# Mutating a nanobody against an HI0074 family nucleotidyltransferase subunit

The target was an HI0074 family nucleotidyltransferase substrate-binding subunit from Negativicutes, possibly a single domain of it.

Target sequence: MIQRFEFSFELIWKCAKEHLYVQDGIDAASPKKVIRACRETGLLSEAETEQALKMVDDRNLTTHIYDEAFAASLIGRFPEYDAVMHSWLEKLK

Starting nanobody, numbered sequentially along the chain: QVQLQESGGGLVQPGGSLRLSCAASGRIDSDAYMSWFRQAPGKEREFVAVAYSEGSSTFYADSVQGRFTVSRDDAKNTVYLQMNSLKPEDTAVYYCAILLYDGYDPSPLYWGQGTQVTVSA

The two are predicted to dock like this:
């Protein structure tokens, strides 16, 4: 479950990075910079941006926090994260 | 490249309170995660709390939820752990740890030297 989230998120934000470069000439060097640029260019709404930034936080912390409650909390967020990733991907097509 | 100094540990009676501080030297931006871990004698180091890189977002281990509060003061490059309703099982060396975010992959954690907290009658 968590490994699939990490894999999917890595693919999508890197896809968004390429989209921004090709379409807008924007060379964003980190996931949070990519996500903020996606907000500015209309690829993410304000609400979707908030969730995407939380995905970066979760991706960054999963390698250092070995805690069952943290893992369970992250899994509980997957339905919302999946919805945002789906919407984001549709705009990158 | 980041040096961390914890303070505020000590001996306290059950039900008491302590406030730990961790001052960082070097540049800490809003993308850093500031956290606390602890290690009791003979046990592995365990997660306590994290203050996320922005805003007031936090997360706590179940064992401390409702009793401990993590906070950060970015102007002072400092993270705090307010510990209330302390119990003997909270006795441990408390470590500050900071994760700097630098791009494609997360940076390794930077650790402080630890500060002893002892809760006993």
């Amino acid at each position: 479950m968590i490994q699939r989230f990490e894999f999917s998120f890595e693919l999508i934000w890197k896809c968004a990075k390429e989209h921004l470069y090709v379409q807008d000439g924007i060379d964003a060097a980190s996931p949070k910079k990519v996500i903020r640029a996606c907000r500015e260019t209309g690829l993410l709404s304000e609400a979707e941006t908030e969730q995407a930034l939380k995905m970066v936080d979760d991706r960054n912390l999963t390698t250092h926090i070995y805690d069952e409650a943290f893992a369970a909390s992250l899994i509980g967020r997957f339905p919302e994260y999946d919805a945002v990733m789906h919407s984001w991907l549709e705009k990158l097509k | 490249q980041v040096q961390l100094q914890e303070s505020g540990g000590g001996l306290v009676q059950p039900g008491g309170s302590l406030r730990l501080s961790c001052a960082a030297s070097g540049r800490i931006d809003s993308d850093a995660y500031m956290s606390w871990f602890r290690q009791a004698p003979g046990k592995e180091r365990e997660f306590v709390a994290v203050a996320y890189s922005e805003g007031s977002s936090t997360f706590y281990a179940d064992s401390v939820q409702g009793r401990f509060t993590v906070s950060r003061d970015d102007a002072k490059n400092t993270v705090y752990l307010q510990m209330n309703s302390l119990k003997p099982e909270d006795t441990a060396v408390y470590y500050c740890a900071i994760l700097l975010y630098d791009g494609y992959d997360p940076s390794p954690l930077y650790w402080g030297q630890g500060t002893q907290v002892t809760v006993s009658a």

All structures and binding outcomes here are computed predictions, and none was tested by experiment.

Round 1. Three mutations, Y to F at position 33, V to I at position 50 and Y to L at position 104, were together predicted to diminish binding. In CDR1, Y33 had hydrogen-bonded to target D57 and N60 while lying against L61. Phenylalanine, lacking the hydroxyl, kept only packing with D57 and L61. In CDR3, L104 gave up the tyrosine's contacts with target W13, K14, K17 and R59. I50 in CDR2 filled more space against target L61, I65 and F70, but that apparently did not make up for the losses. The starting design remained the running best.

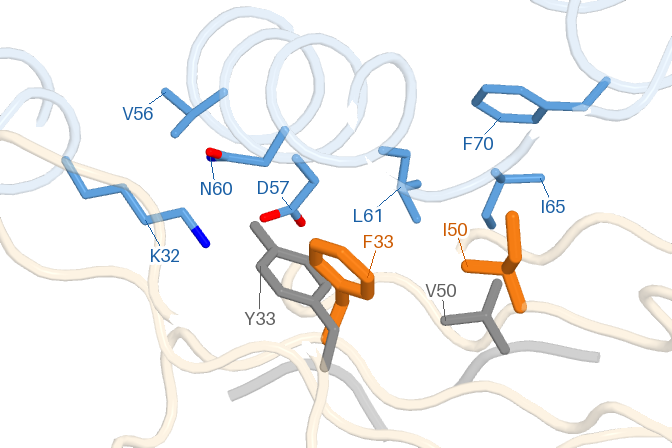
Y to F at position 33 and V to I at position 50 near target D57, N60, L61, I65 and F70, with old side chains in gray, new ones in orange and target residues in blue. Throughout, dashed lines are the polar contacts of just the one model drawn; the text goes by what most predictions agree on, which may be fewer bonds.

Round 2. Changing Y to A at position 101 and Y to D at position 104, both in CDR3, was predicted to boost binding greatly. Y101 had rested on target S30, P31, V56 and N60, and alanine left little of that contact. D104 still met target W13 and kept the backbone hydrogen bond to R59, while adding a salt bridge to K17 and a main-chain hydrogen bond with A29. Binder D31 also picked up target K32 and R36. Removing the rings may have let the loop settle closer, with an acid beside the lysine, though neither mutation was tested alone. This became the running best, carrying both forward.

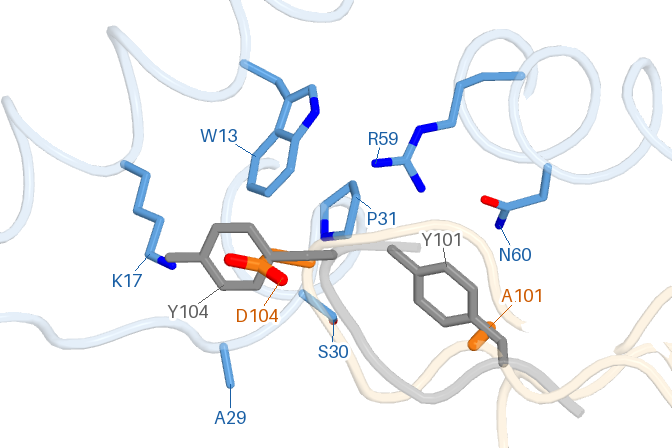
Y to D at position 104 and Y to A at position 101, with target W13, K17, A29, S30, P31, R59 and N60.

Round 3. The pairing of V to A at position 50 with L to S at position 99 was predicted to diminish binding sharply. V50 had only grazed target L61 and I65, but L99 in CDR3 had sat against N60 and H64 on a target helix. Neither smaller residue held a lasting contact. The nanobody shifted, losing the D31 salt bridge and the Y33 hydrogen bond to target D57, which suggests that the deleted bulk had helped seat it.

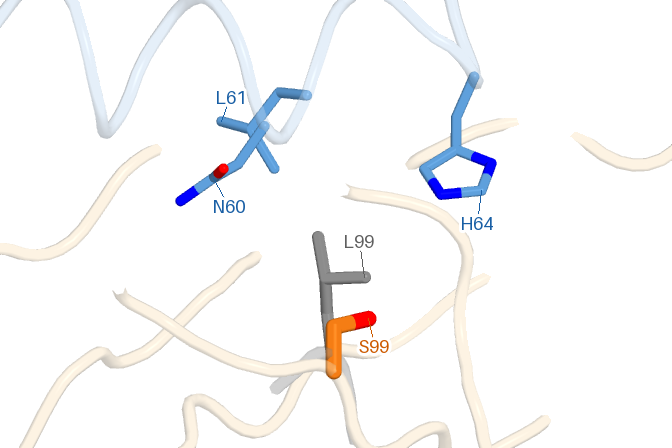
L to S at position 99, with target N60, L61 and H64.

Round 4. Next came Y to M at position 33, D to T at position 102 and L to Y at position 109, with a large predicted drop in binding. Methionine reached target D57 and L61 but could not replace the tyrosine's hydrogen bonds. In CDR3, T102 lost a marginal contact with target A29 and S30, and Y109 lay against H64 as leucine had. Binder D104 also lost its backbone bonds to target A29 and R59, so the cost was probably spread across CDR1 and CDR3.

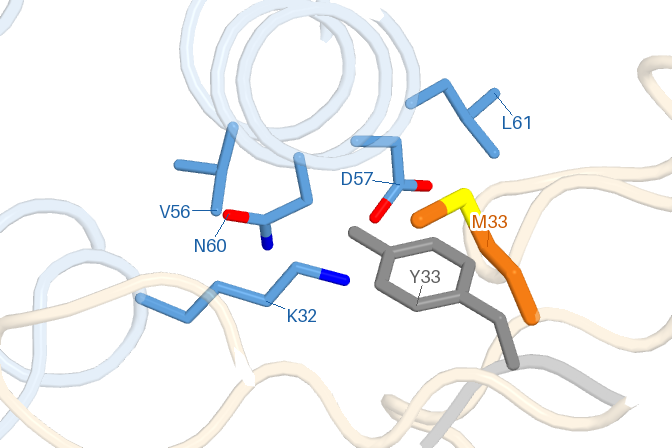
Y to M at position 33, with target D57, N60 and L61.

Round 5. Combining Y to R at position 33, D to E at position 105 and P to W at position 108 was predicted to diminish binding severely. The complex could not be modelled reliably, leaving no new contacts to interpret. D105 and P108 in CDR3 had been peripheral, whereas Y33 had been closely engaged with target D57, N60 and L61. Losing that ring was a plausible cause, as was reshaping CDR3 by removing a proline.

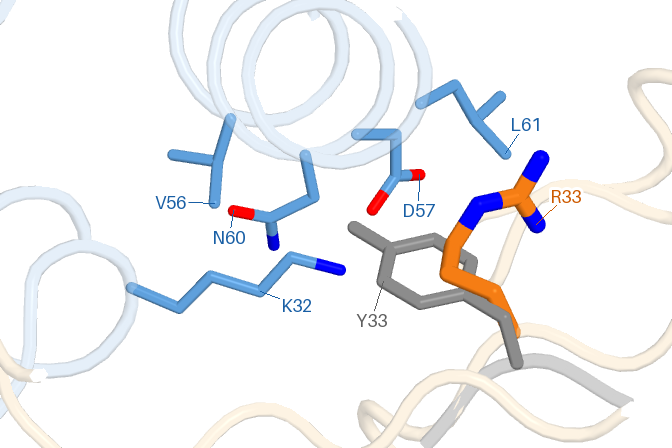
Y to R at position 33, with target D57, N60 and L61.

Round 6. With D to G at position 31 and Y to K at position 52, predicted binding fell steeply. Again, no dependable binding orientation emerged. The mutations removed the CDR1 acid that had paired with target R36 and the CDR2 ring that had covered D57 and L61. A lysine might seem a natural partner for D57, but it offers no flat face to the neighboring leucine.

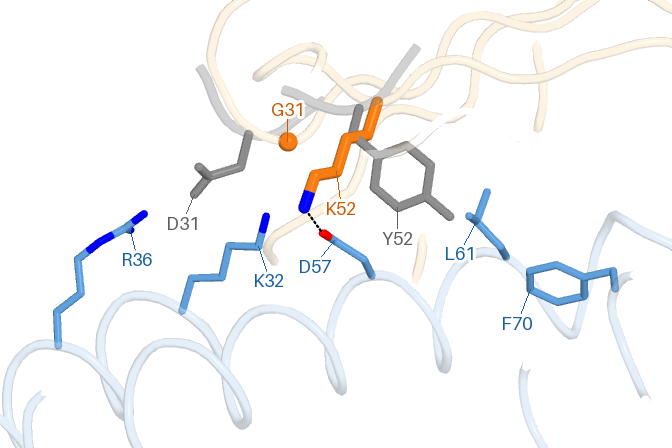
Y to K at position 52 and D to G at position 31, with target K32, R36, D57 and L61.

Round 7. Two CDR3 mutations, S to T at position 107 and L to Q at position 109, were predicted to diminish binding considerably. Both original residues had held target H64, S107 through a backbone hydrogen bond and L109 through packing, and both replacements let go. The salt bridges from binder D31 and D104 disappeared too, although binder E54 gained one to target K32. The grip on H64 may therefore have steadied the wider interface.

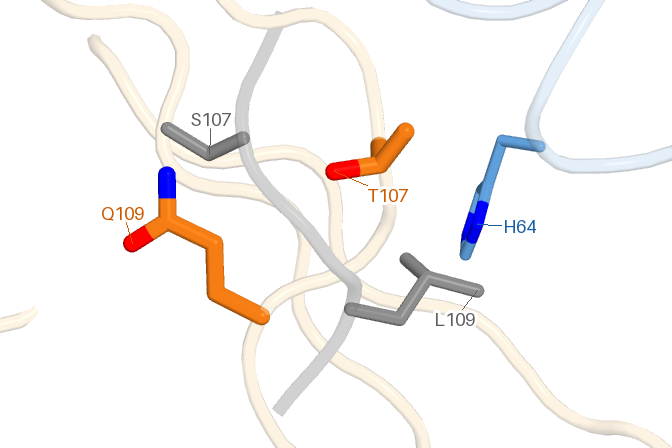
L to Q at position 109 and S to T at position 107, with target H64.

Round 8. A variant with L to T at position 99 and D to N at position 102 showed a heavy loss in predicted binding. Threonine no longer reached target H64 and only brushed N60, while N102 stayed marginal near S30. Binder Y33 lost its hydrogen bond to target D57, and D104 its bond to A29. As with serine in round 3, a short polar residue seemed unable to fill the space at position 99.

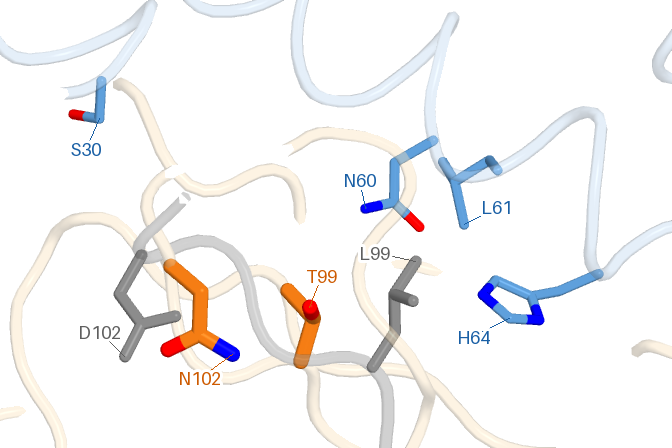
L to T at position 99 and D to N at position 102, with target S30, N60 and H64.

Round 9. Mutating Y to F at position 52, L to Y at position 99 and D to E at position 104 was predicted to diminish binding markedly. Locally, little looked amiss. F52 kept its packing on target D57 and L61, Y99 retained N60 and H64 and added a hydrogen bond to N60, and E104 preserved the K17 salt bridge, though not the bond to A29. Farther off, binder F47 lost target D67 and binder F59 lost A69. These changes did not clearly explain so large a decline.

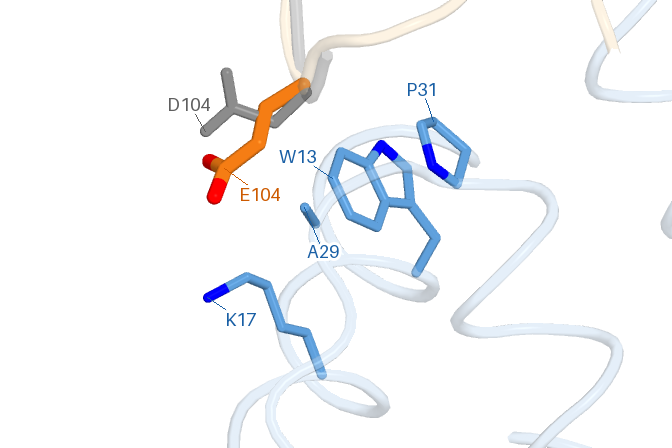
D to E at position 104, with target W13, K17 and A29.

Round 10. Introducing L to W at position 99, P to E at position 108 and L to G at position 109 greatly diminished predicted binding. All three original residues had bordered target H64. W99 still touched it but lost N60, and neither E108 nor G109 engaged the target. Binder D104 also came away from target W13 and K17. Stripping away the nonpolar side chains at 108 and 109, and perhaps overfilling position 99, appeared to unsettle CDR3.

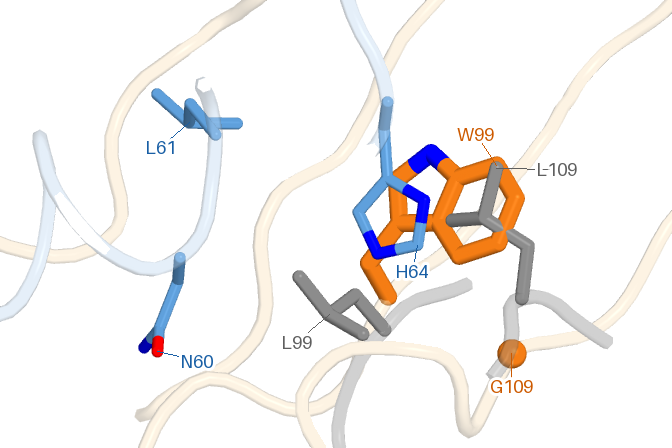
L to W at position 99 and L to G at position 109, with target N60, L61 and H64.

Round 11. The mutations Y to D at position 33 and S to R at position 57 were predicted to diminish binding substantially. Binder R57, in CDR2, made contacts that serine had not, lying along target K54 and forming a salt bridge with target D57. However, binder D33 placed a negative charge beside that same aspartate and abandoned the tyrosine's packing and hydrogen bonds. Repulsion and lost contact probably outweighed the new ion pair.

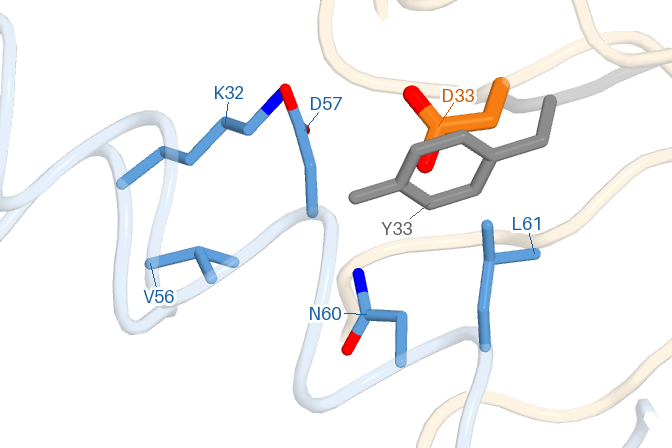
Y to D at position 33, with target D57, N60 and L61.

Round 12. Predicted binding dropped a long way with Y to Q at position 52 and G to S at position 103. Glutamine lost target L61 and scarcely reached D57. In CDR3, where glycine had skimmed target A29, S30 and P31, S103 made a backbone hydrogen bond to R59. Elsewhere, binder D31 lost its salt bridge and binder D62 came close to the like-charged target D67. The missing ring or the loss of glycine's flexibility could have prompted this rearrangement.

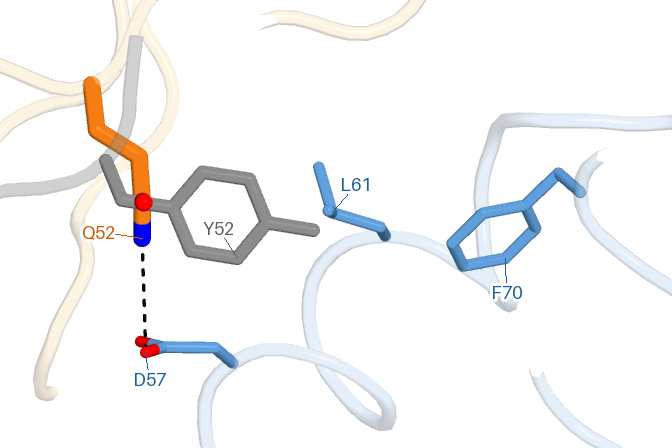
Y to Q at position 52, with target D57, L61 and F70.

Round 13. Pairing Y to W at position 52 with G to S at position 103 was predicted to diminish binding strongly. Tryptophan covered target D57 and L61 and added a hydrogen bond to D57. S103 made only glancing contacts, and its neighbor D104 lost the main-chain bond to target A29. Since restoring a ring at 52 did not rescue the design, the serine shared with round 12 was a suspect, though it was never tested alone.

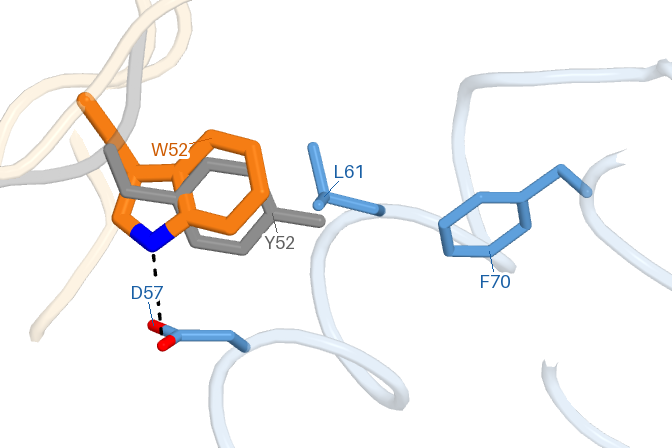
Y to W at position 52, with target D57, L61 and F70.

Round 14. Together, E to S at position 54, L to M at position 99 and D to E at position 104 were predicted to boost binding. S54 in CDR2 gave up a salt bridge to target R36, which binder D31 still engaged. M99 kept leucine's contacts with target N60 and H64, and E104 kept all of the aspartate's. Binder V50 now settled on target L61 and binder P106 on T63, hinting at a closer fit. The result also suggested that E104 had not by itself caused the decline in round 9. All three mutations passed into the new running best.

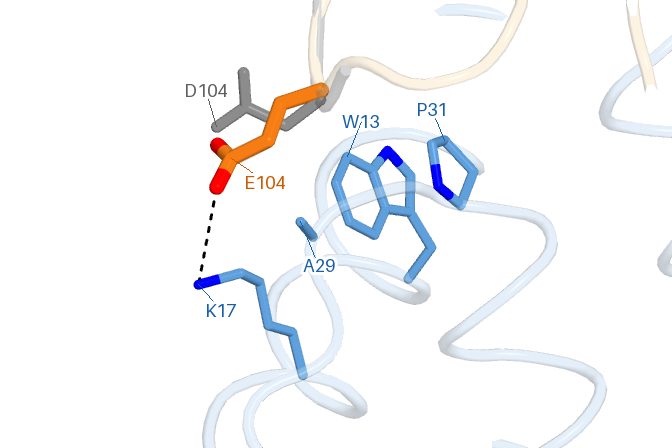
D to E at position 104, with target W13, K17 and A29.

Round 15. Changing Y to F at position 52, S to V at position 53 and G to Y at position 103 was predicted to diminish binding by a wide margin. F52 packed as tyrosine had, and V53 in CDR2 lost only a faint contact with target K32. Y103 gained little for its bulk, while binder E104 lost its bond to target A29, as D104 had in round 13. Glycine may best suit the backbone shape here.

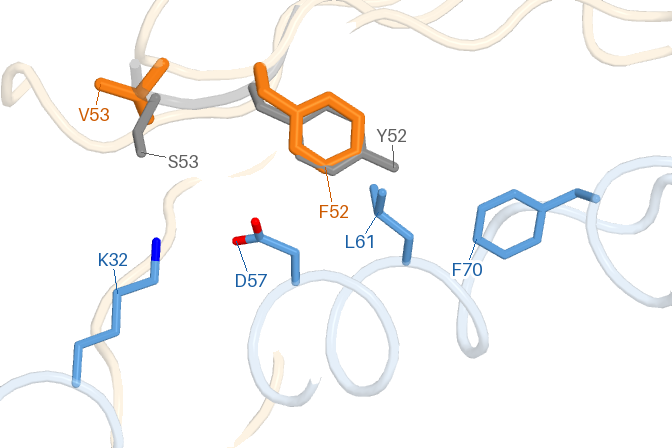
Y to F at position 52 and S to V at position 53, with target K32, D57 and L61.

Round 16. Three conservative mutations, D to E at position 31, Y to F at position 33 and Y to F at position 52, brought a large predicted loss of binding. E31 formed salt bridges with target K32 and R36, and F52 kept its packing. F33 stayed on target N60 and L61 but made no hydrogen bonds. As in round 1, the missing hydroxyl at 33 was the most visible deficit, although the other mutations could have contributed.

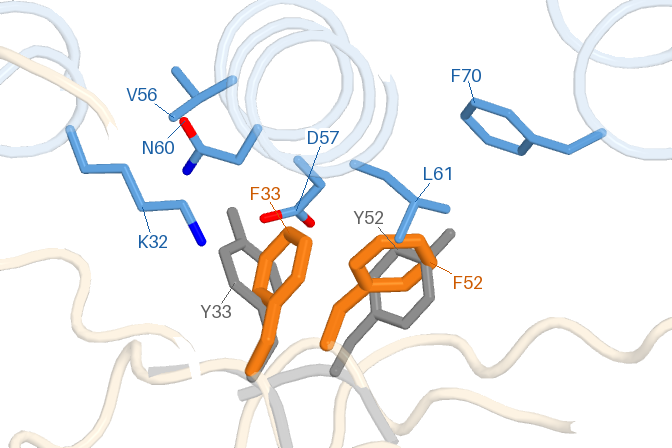
Y to F at positions 33 and 52, with target K32, D57, N60, L61 and F70.

Round 17. Replacing side chains with smaller ones, D to S at position 31 and S to G at position 107, was predicted to diminish binding. G107 retained the backbone hydrogen bond to target H64, but S31 lost hold of K32 and R36. With binder E54 already gone, R36 had lost its remaining acidic partner, a likely cost. Binder D105 also approached the like-charged target E10, and E104 lost its bond to A29.

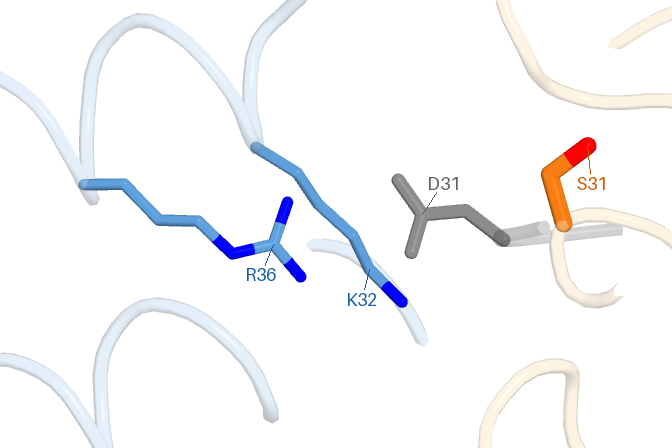
D to S at position 31, with target K32 and R36.

Round 18. Binding was predicted to diminish with D to Q at position 31 and L to N at position 109. Q31 hydrogen-bonded to target K32 but, being neutral, could not replace the salt bridge to R36. N109 still lay against target H64. Binder V50 slipped off target L61 and E104 lost its bond to A29, consistent with a looser fit.

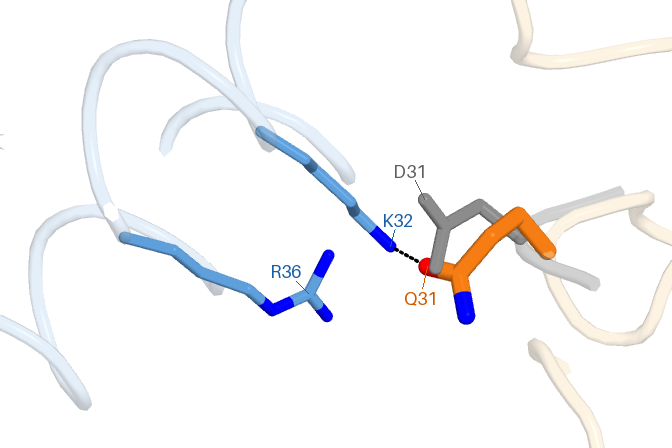
D to Q at position 31, with target K32 and R36.

Round 19. The combination of D to Y at position 31, F to Y at position 59 and E to I at position 104 was predicted to diminish binding sharply. Y59 in CDR2 gained hydrogen bonds to target D67 and the F70 backbone, while losing A69. Y31 held no contact, and I104 kept target W13 and R59 but lost K17 and A29. Giving up the salt bridges at 31 and 104 probably cost more than the new hydroxyl returned.

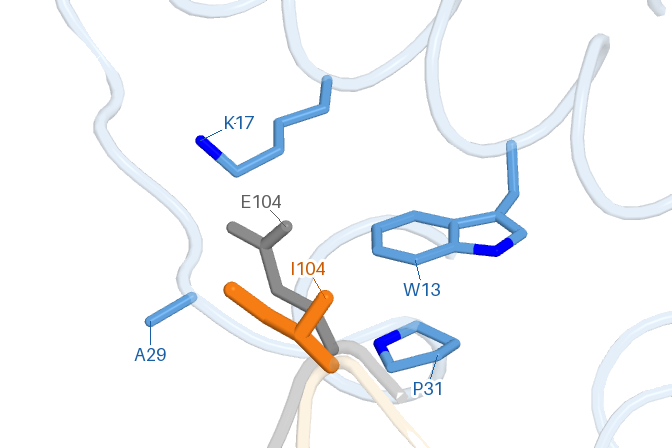
E to I at position 104, with target W13, K17 and A29.

The best design overall came from round 14, with a confidently modelled interface and much stronger predicted binding than the start. Its net mutations were E to S at position 54, L to M at position 99, Y to A at position 101 and Y to E at position 104.

Final sequence: QVQLQESGGGLVQPGGSLRLSCAASGRIDSDAYMSWFRQAPGKEREFVAVAYSSGSSTFYADSVQGRFTVSRDDAKNTVYLQMNSLKPEDTAVYYCAIMLADGEDPSPLYWGQGTQVTVSA

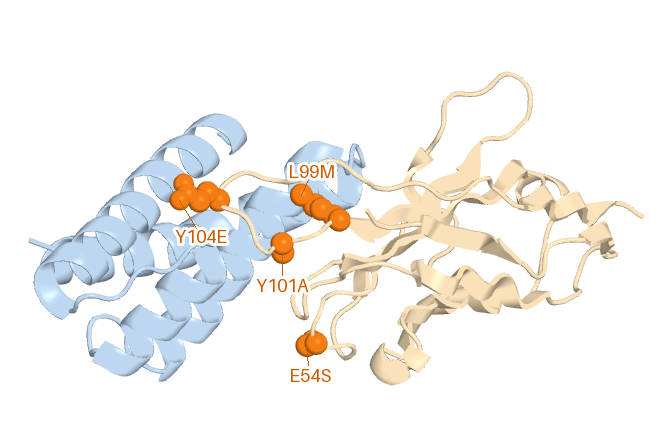
The whole final complex, with the target in pale blue, the nanobody in pale orange and side chains that differ from the start as orange spheres.

The predictions favored a binder that covered the target helix from D57 to H64 and paired acids with the basic residues nearby. Because mutations always came in groups, the preferences at individual positions remain inferences. On the helix, they favored tyrosine at binder position 33, its hydroxyl bonding to target D57 and N60, and tyrosine at 52 over D57 and L61. Methionine or leucine at 99 suited target N60 and H64, with S107 and L109 also holding H64. Binder V50 and P106 added packing along the helix, while framework F47 and CDR2 F59 covered target I65, D67, A69 and F70.

For the basic residues, the predictions favored aspartate at binder position 31, facing target K32 and R36, and glutamate or aspartate at 104, facing K17 and W13 with its backbone bonded to A29 and R59. The best designs had a small alanine at 101 and glycine at 103, and the acid at 54 appeared dispensable. The changes to avoid, on these predictions, were replacing either tyrosine at 33 or 52, neutralizing 31 or 104, putting short polar or bulky aromatic residues at 99, enlarging 103, and stripping the packing from target H64. A new hydrogen bond or salt bridge was generally not enough when established contacts were lost with it.